# Side-chain swaps in a minibinder against translation initiation factor IF-3

The target was bacterial translation initiation factor IF-3, which helps the small ribosomal subunit select start codons. The site combined a long N-terminal loop, an acidic patch and one face of a helix.

Target sequence: MQRRPKAYKSRSIPEPTVRTNEEIRVKEVRLVGPDGAMIGIVPIAVALEKADEHDLDLVEISPNANPPVCKVLDYGKYLYEIQRREKLNRKKQHNVEVREIRFKPVTATHDLQTKLKKAQEFLDNGDKVKFTILFHGRQLVYKDNGGKLLTEVFEMLGGEEKVKIDKSIGMEGYNRMTMIVQNNK

Starting binder sequence: QRAIIRSLLREMRRIHREMLRLARSGEFPRRVRRRLFRRFMLAYKAIYFRGGANEETDDLWSRALELAEQ

Computed backbone of the complex, before any changes:
Amino acid sequence: MQRRPKAYKSRSIPEPTVRTNEEIRVKEVRLVGPDGAMIGIVPIAVALEKADEHDLDLVEISPNANPPVCKVLDYGKYLYEIQRREKLNRKKQHNVEVREIRFKPVTATHDLQTKLKKAQEFLDNGDKVKFTILFHGRQLVYKDNGGKLLTEVFEMLGGEEKVKIDKSIGMEGYNRMTMIVQNNK
Amino acid sequence: QRAIIRSLLREMRRIHREMLRLARSGEFPRRVRRRLFRRFMLAYKAIYFRGGANEETDDLWSRALELAEQ
Repeated sequence: MQRRPKAYKSRSIPEPTVRTNEEIRVKEVRLVGPDGAMIGIVPIAVALEKADEHDLDLVEISPNANPPVCKVLDYGKYLYEIQRREKLNRKKQHNVEVREIRFKPVTATHDLQTKLKKAQEFLDNGDKVKFTILFHGRQLVYKDNGGKLLTEVFEMLGGEEKVKIDKSIGMEGYNRMTMIVQNNK
Repeated sequence: QRAIIRSLLREMRRIHREMLRLARSGEFPRRVRRRLFRRFMLAYKAIYFRGGANEETDDLWSRALELAEQ
């Protein structure tokens, strides 16, 4: 039954490999009560009944034991606490990513504001943002406007007081103008 | 396989909507919350082990868990 899925990994919840309640399909289990006391080896029906009496879950904590070891506990609360801790740890020790936001050489004010909102969300999360202007064909005549647009973007994000430049405005290849920024902390 | 994953995702969405409705109505006692979340968890596990987990299923999981444990 240990067929693992492909490499998708949840960042916000624990892997769901633990069997609980009706998923535990054995005749007997070594039962641990909610207070941690060893109750002993009991039929699975007795273990499930004990969990229900406490309005808790039967959780298989040692599936490889013979018989498997199961504990009566509030599994939802356990998952919630793990999720909460992972969210806090992610904010403190998160790996910095570079998030790309692409512009046209001529970008309407509304579209610019939408993209800046997204950029600010990435920056607030501790990531770097790469702004890319992509020129097609004759649009390359607008390179100077591209530079002005990225400078304006920098100032709209709060300028040097709020943001620092990780990679200055410049051409990347023949048809891309880029700038990379991060929060100035 | 894909048809099964789609059915399970519909189940997750339906349960999440029911949890939201009950939370808004104020009739969401702990026993009901736990029953709905147990069903939700089984659907998610079935998707996960079939390789169908993604950002949507994880987001639904987090939201449902918060509703169940608020």

The 70-residue binder initially met the acidic patch (target Asp55 and Asp57) through Arg30, Arg34 and Arg38 on its helix 2. The rest of that helix followed the target's loop, while helix 3 touched both the loop and the target's helix. All structures and binding changes were computed, and none was measured in the lab. Each mutant was made from, and compared with, the best design so far, called the reference.

## Arg38Lys/Lys45Ser

According to the model, Arg38Lys/Lys45Ser likely diminished binding greatly. On helix 2, Arg38 had paired with target Asp57 and Lys45 with target Glu23, and both had hydrogen-bonded to the target's backbone. The mutant could not be placed reliably. Shorter side chains may have broken these anchors, though neither swap was tested alone.

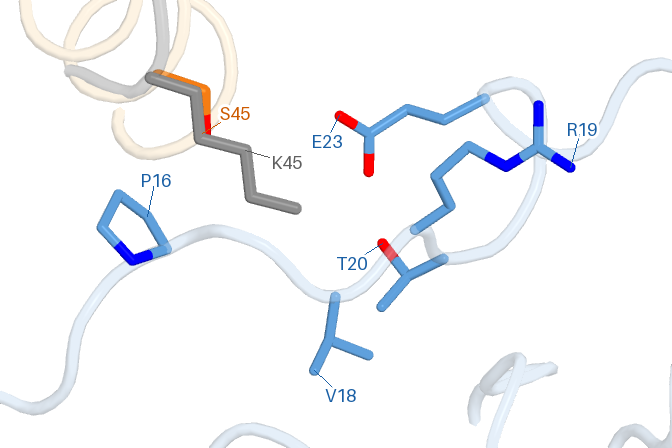
Lys45Ser overlaid on the reference pose near target Pro16, Val18 and Glu23, with the old side chain gray, the new one orange and target residues blue. These views use one predicted model apiece and draw its polar contacts as dashes; some don't hold up in repeat predictions, and the text doesn't count them.

## Phe49Arg

Versus the reference, Phe49Arg was predicted to bind better and was carried forward. Phe49, on helix 2, had rested against target Thr17, whereas arginine only grazed target Glu23. A positive charge may have suited that acidic neighbor, but so faint a contact explained little.

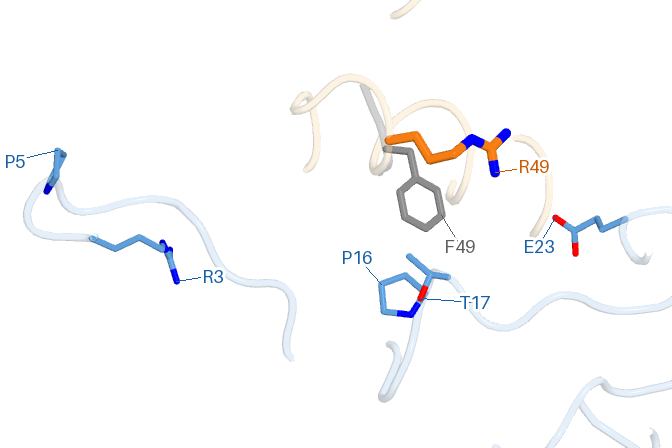
Phe49Arg with target Pro16, Thr17 and Glu23.

## Tyr44Ile/Glu66Tyr

The binder received Tyr44Ile/Glu66Tyr, and predicted binding declined steeply. Tyr44 on helix 2 had hydrogen-bonded to target Ser10 and touched target Ile13, while Glu66 on helix 3 had met target Tyr80 and paired with target Lys87. Both replacements scarcely reached the target, suggesting that lost packing and polar contacts went uncompensated.

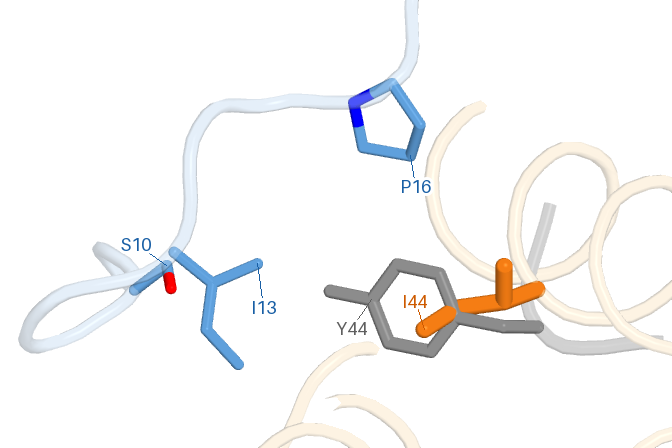
Tyr44Ile with target Ser10, Ile13 and Pro16.

## Leu42Val/Glu69Asp

Leu42Val/Glu69Asp was a predicted setback. On helix 2, valine lost leucine's contact with target Glu23. On helix 3, aspartate still touched target Tyr80 but no longer target Gly76 or Lys77. Shortening both side chains probably sacrificed packing while leaving a negative charge in the vicinity of target Asp74.

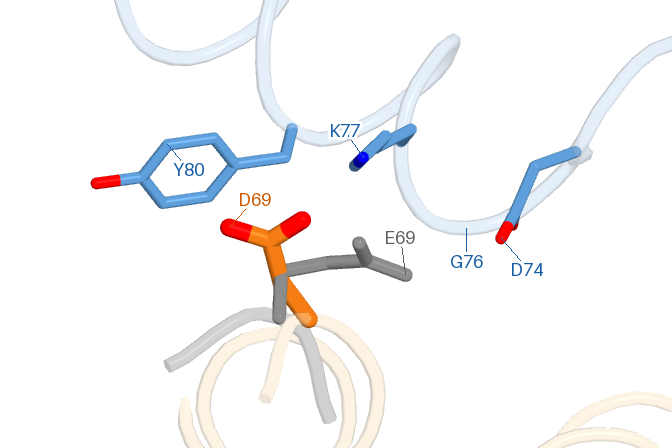
Glu69Asp with target Asp74, Gly76, Lys77 and Tyr80.

## Tyr48Lys/Glu69Ala

Tyr48Lys/Glu69Ala left the design a stronger binder in the model and became the reference. Position 48 on helix 2 traded packing against target Ser10 and Pro16 for a salt bridge to target Glu15. Ala69 kept contact with target Tyr80 without placing a negative charge beside target Asp74. Either the new attraction or the relieved repulsion could have been responsible.

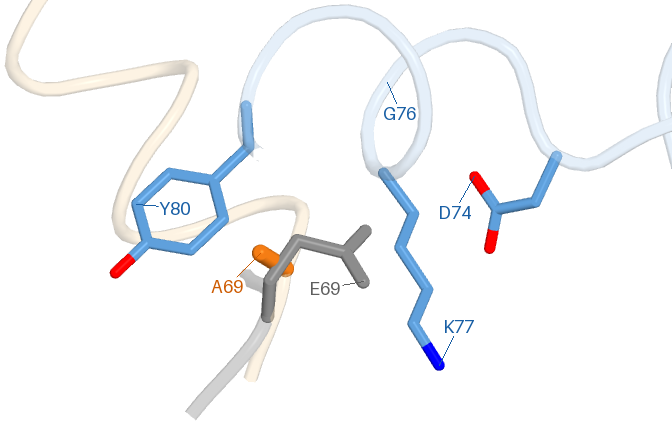
Glu69Ala with target Asp74, Gly76, Lys77 and Tyr80.

## Trp61Leu

By the model's account, Trp61Leu likely had little effect on binding. Tryptophan on helix 3 had lain against target Ile13, Pro16 and Leu79 and hydrogen-bonded to the backbone of target Pro14. Leucine made no lasting contact, but binder Phe37 and Met41 picked up target Leu79, perhaps compensating. The reference kept Trp61.

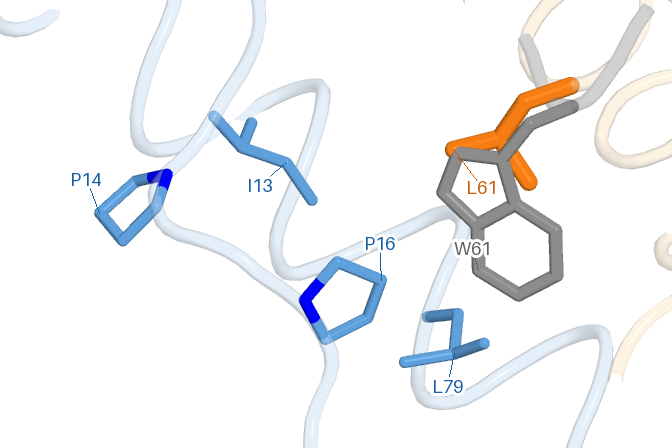
Trp61Leu with target Ile13, Pro14, Pro16 and Leu79.

## Met41Trp/Glu55Ile

Against the reference, Met41Trp/Glu55Ile was predicted to bind far worse. On helix 2, tryptophan retained methionine's contacts with target Pro16 and Tyr75 but lost target Thr20. Position 55 on helix 3 touched target Tyr8 either way. Binder Lys45 and Trp61 also lost contacts, so the bulky ring may have disturbed the surrounding fit, although its effect was not isolated.

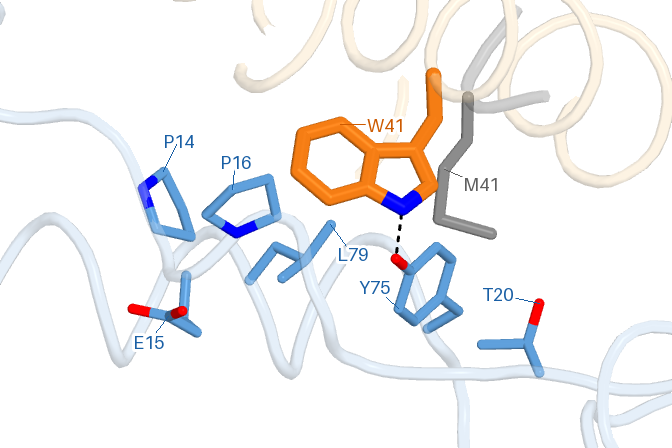
Met41Trp with target Pro16, Thr20 and Tyr75.

## Trp61Ile

Trp61Ile was introduced with essentially no change in predicted binding, and was not kept. Isoleucine touched target Ser12 and Ile13 but could not supply tryptophan's hydrogen bond. The binder shifted, and its Phe37 and Met41 again reached target Leu79, suggesting that this surface allowed alternative packing arrangements.

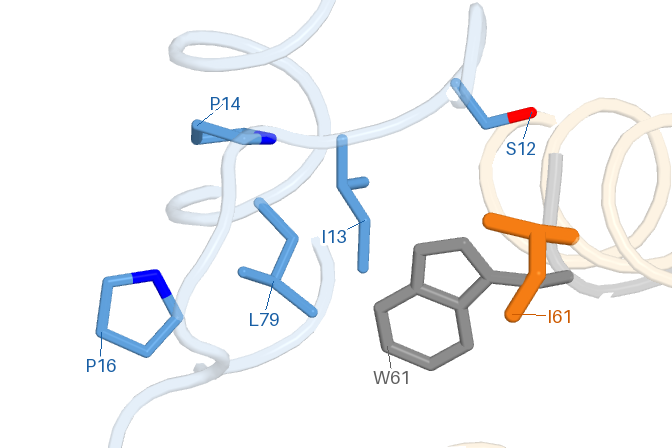
Trp61Ile with target Ser12, Ile13, Pro14 and Leu79.

## Arg31His/Leu65Met

Arg31His/Leu65Met was likely a setback for modelled binding. Position 31 on helix 2 only brushed the acidic patch before and after. On helix 3, methionine kept leucine's contact with target Leu79 and added target Pro14, Tyr80 and Gln83. These contacts did not explain the decline; methionine's flexibility or the lost positive charge may have mattered.

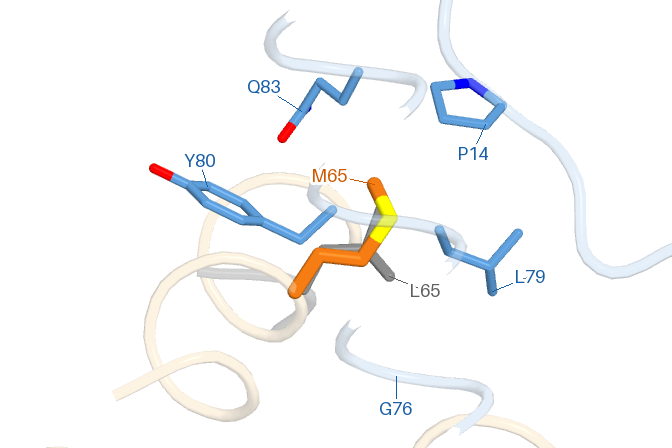
Leu65Met with target Pro14, Leu79, Tyr80 and Gln83.

## Ser62Gly/Leu65Met

Ser62Gly/Leu65Met left a much weaker binder in the prediction. Methionine again spread beyond target Leu79, here to target Ile13 and Pro14, while glycine gave up serine's hydrogen bond to target Gln83. Glycine may also have loosened helix 3, but methionine could not be cleared, since both mutants carrying it fared worse.

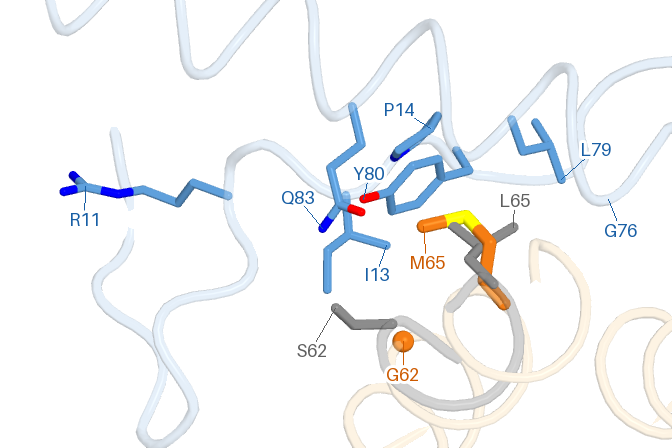
Ser62Gly/Leu65Met with target Ile13, Pro14, Leu79 and Gln83.

## Lys48Tyr/Leu65Ile

The model indicated that Lys48Tyr/Leu65Ile likely enhanced binding, and both swaps entered the reference. The restored Tyr48 exchanged the salt bridge to target Glu15 for packing against target Pro16. Ile65 held target Leu79 and added target Pro14 and Tyr80. Methionine had reached these too, so any benefit from isoleucine probably lay in its stiffer, branched shape.

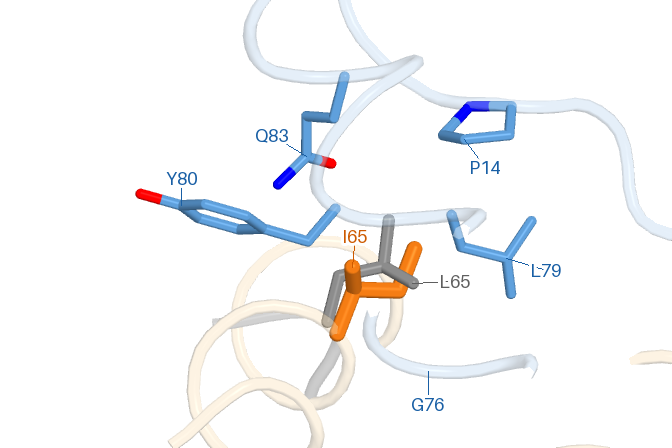
Leu65Ile with target Pro14, Leu79 and Tyr80.

## Arg49His/Ala53Glu

Versus the reference, Arg49His/Ala53Glu was expected to bind about equally well and was set aside. Arg49 had lacked a stable partner, whereas histidine hydrogen-bonded to target Tyr174 and Asn175. In the binder's loop, Ala53 had skimmed target Pro5, while glutamate paired with target Lys9, Arg102 and Arg176. The cost of stripping water from these polar groups may have offset the new bonds.

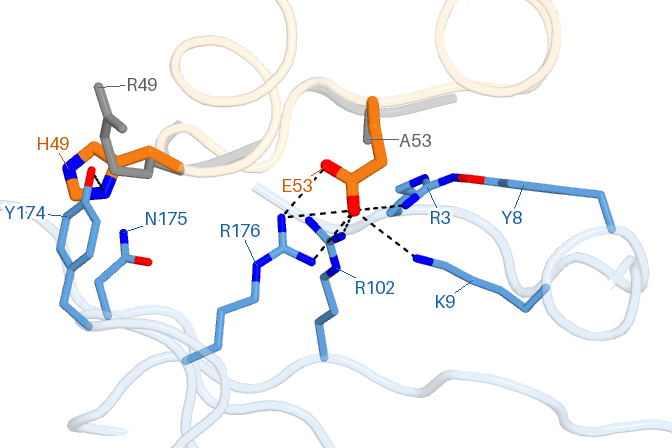
Arg49His/Ala53Glu near target Lys9, Arg102, Tyr174 and Arg176, with the old binder overlaid on the new pose.

## Asp58Lys/Trp61Arg

Helix 3 received Asp58Lys/Trp61Arg, and computed binding held about level, so the reference stood. Lysine kept aspartate's contact with target Ile13 but lost target Tyr8 and the salt bridge to target Arg4. Arg61 hardly reached target Pro14. As with the other Trp61 swaps, binder Phe37 and Met41 gained packing on the target's helix, possibly making up the difference.

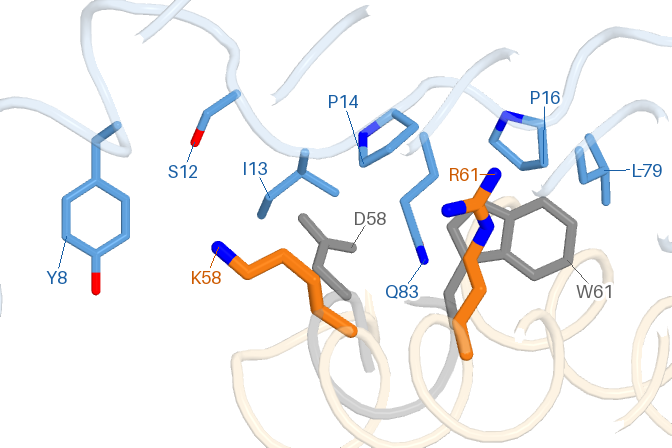
Asp58Lys/Trp61Arg with target Tyr8, Ile13, Pro14 and Leu79.

## Arg31Asn/Ser62Ile

Arg31Asn/Ser62Ile was a step back in predicted binding. In this reference Arg31 formed a salt bridge with target Asp55, which neutral asparagine could not replace. Isoleucine leaned on target Ile13 but lacked serine's hydrogen bonds to target Gln83. Either polar loss could have outweighed the added packing.

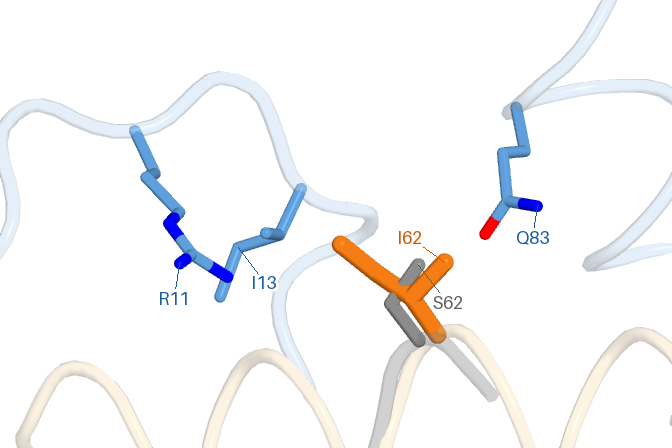
Ser62Ile with target Arg11, Ile13 and Gln83.

## Phe28Tyr/Arg31Lys

From what the model said, Phe28Tyr/Arg31Lys likely made little difference to binding, and it was not adopted. Binder loop position 28 had no persistent target contact with either ring. Lys31 lost the salt bridge to target Asp55 but stayed positive, which may have sufficed near the acidic patch.

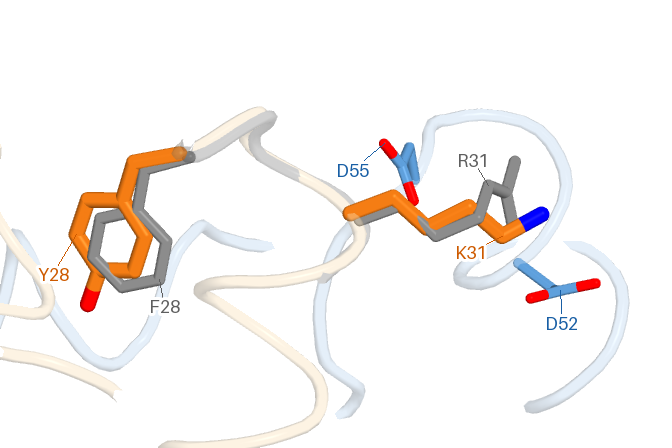
Phe28Tyr/Arg31Lys with target Asp52 and Asp55.

## Asp58Gln

Asp58Gln left a roughly equal binder in the model, and the reference was retained. Glutamine gave up the salt bridge to target Arg4 and hydrogen-bonded to the backbone of target Tyr8 instead, plausibly an even trade.

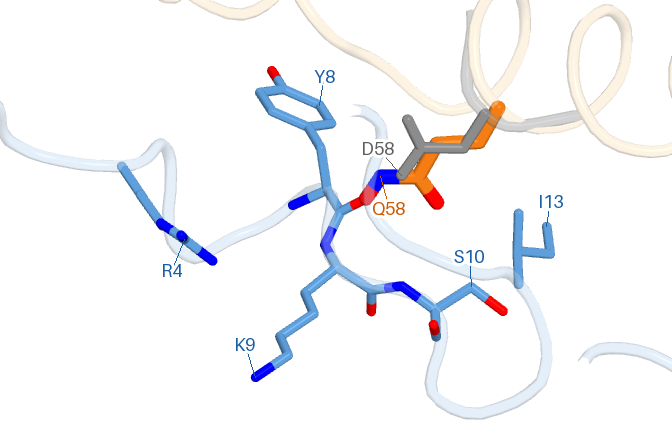
Asp58Gln with target Arg4, Tyr8 and Ile13.

## Asp58Arg/Asp59Arg

Compared with the reference, Asp58Arg/Asp59Arg was predicted to bind about as well and was not carried forward. Position 58 let go of target Arg4, Tyr8 and Ile13, and neighboring position 59 remained unengaged. Binder Arg30 gained a salt bridge to target Asp74 as Arg31 lost its own to target Asp55. The contacts of Asp58 appeared dispensable.

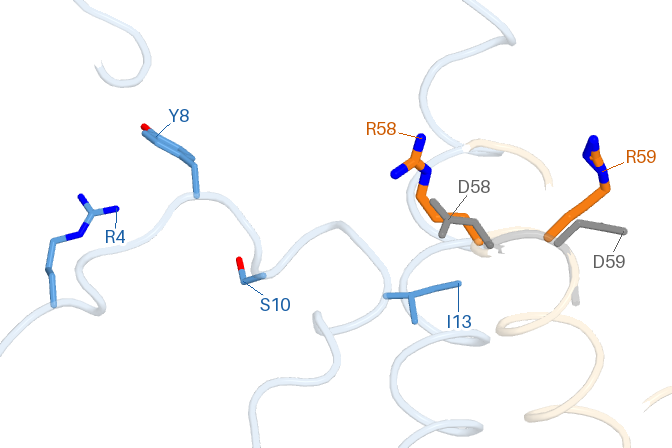
Asp58Arg/Asp59Arg with target Arg4, Tyr8 and Ile13.

## Phe49Arg/Leu65Ile/Glu69Ala

The best design overall carried Phe49Arg/Leu65Ile/Glu69Ala, with position 48 back at tyrosine. Its interface was modelled with confidence, and it was predicted to bind far better than the start.

Final binder sequence: QRAIIRSLLREMRRIHREMLRLARSGEFPRRVRRRLFRRFMLAYKAIYRRGGANEETDDLWSRAIELAAQ

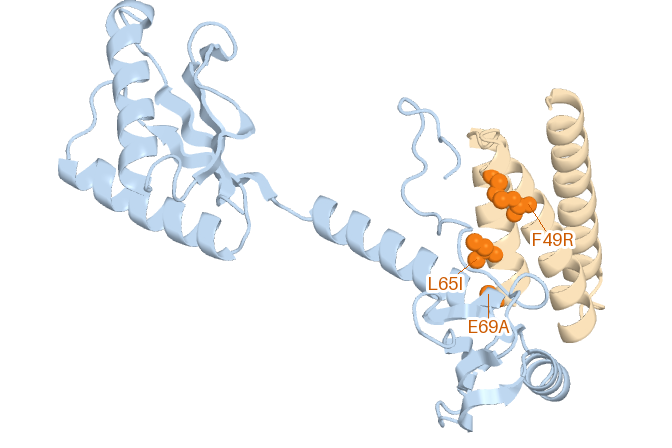
The final complex, with the target pale blue, the binder pale orange and side chains that differ from the start as orange spheres.

## What the predictions favored

On binder helix 2, the predictions favored long, positive side chains: Arg30, Arg34 and Arg38 at the acidic patch, arginine or lysine at 31, and Lys45 against target Glu23. Binder Phe37, Met41, Leu42, Tyr44 and Tyr48 supplied the packing, and arginine outperformed phenylalanine at 49. On helix 3, they favored a small hydrogen-bonding Ser62 facing target Gln83, a branched Ile65 against target Leu79, and Glu66 and a small, neutral Ala69 beside target Tyr80. Binder positions 58 and 61 tolerated varied chemistry.

The changes to avoid were all seen in pairs, so individual blame remained uncertain. They were shortening binder residues 38, 42, 44 or 45, placing large rings at 41 or 66, removing the charge at 31, replacing Ser62, and using isoleucine at 55, methionine at 65 or aspartate at 69. Extra contacts alone did not reliably improve predicted binding.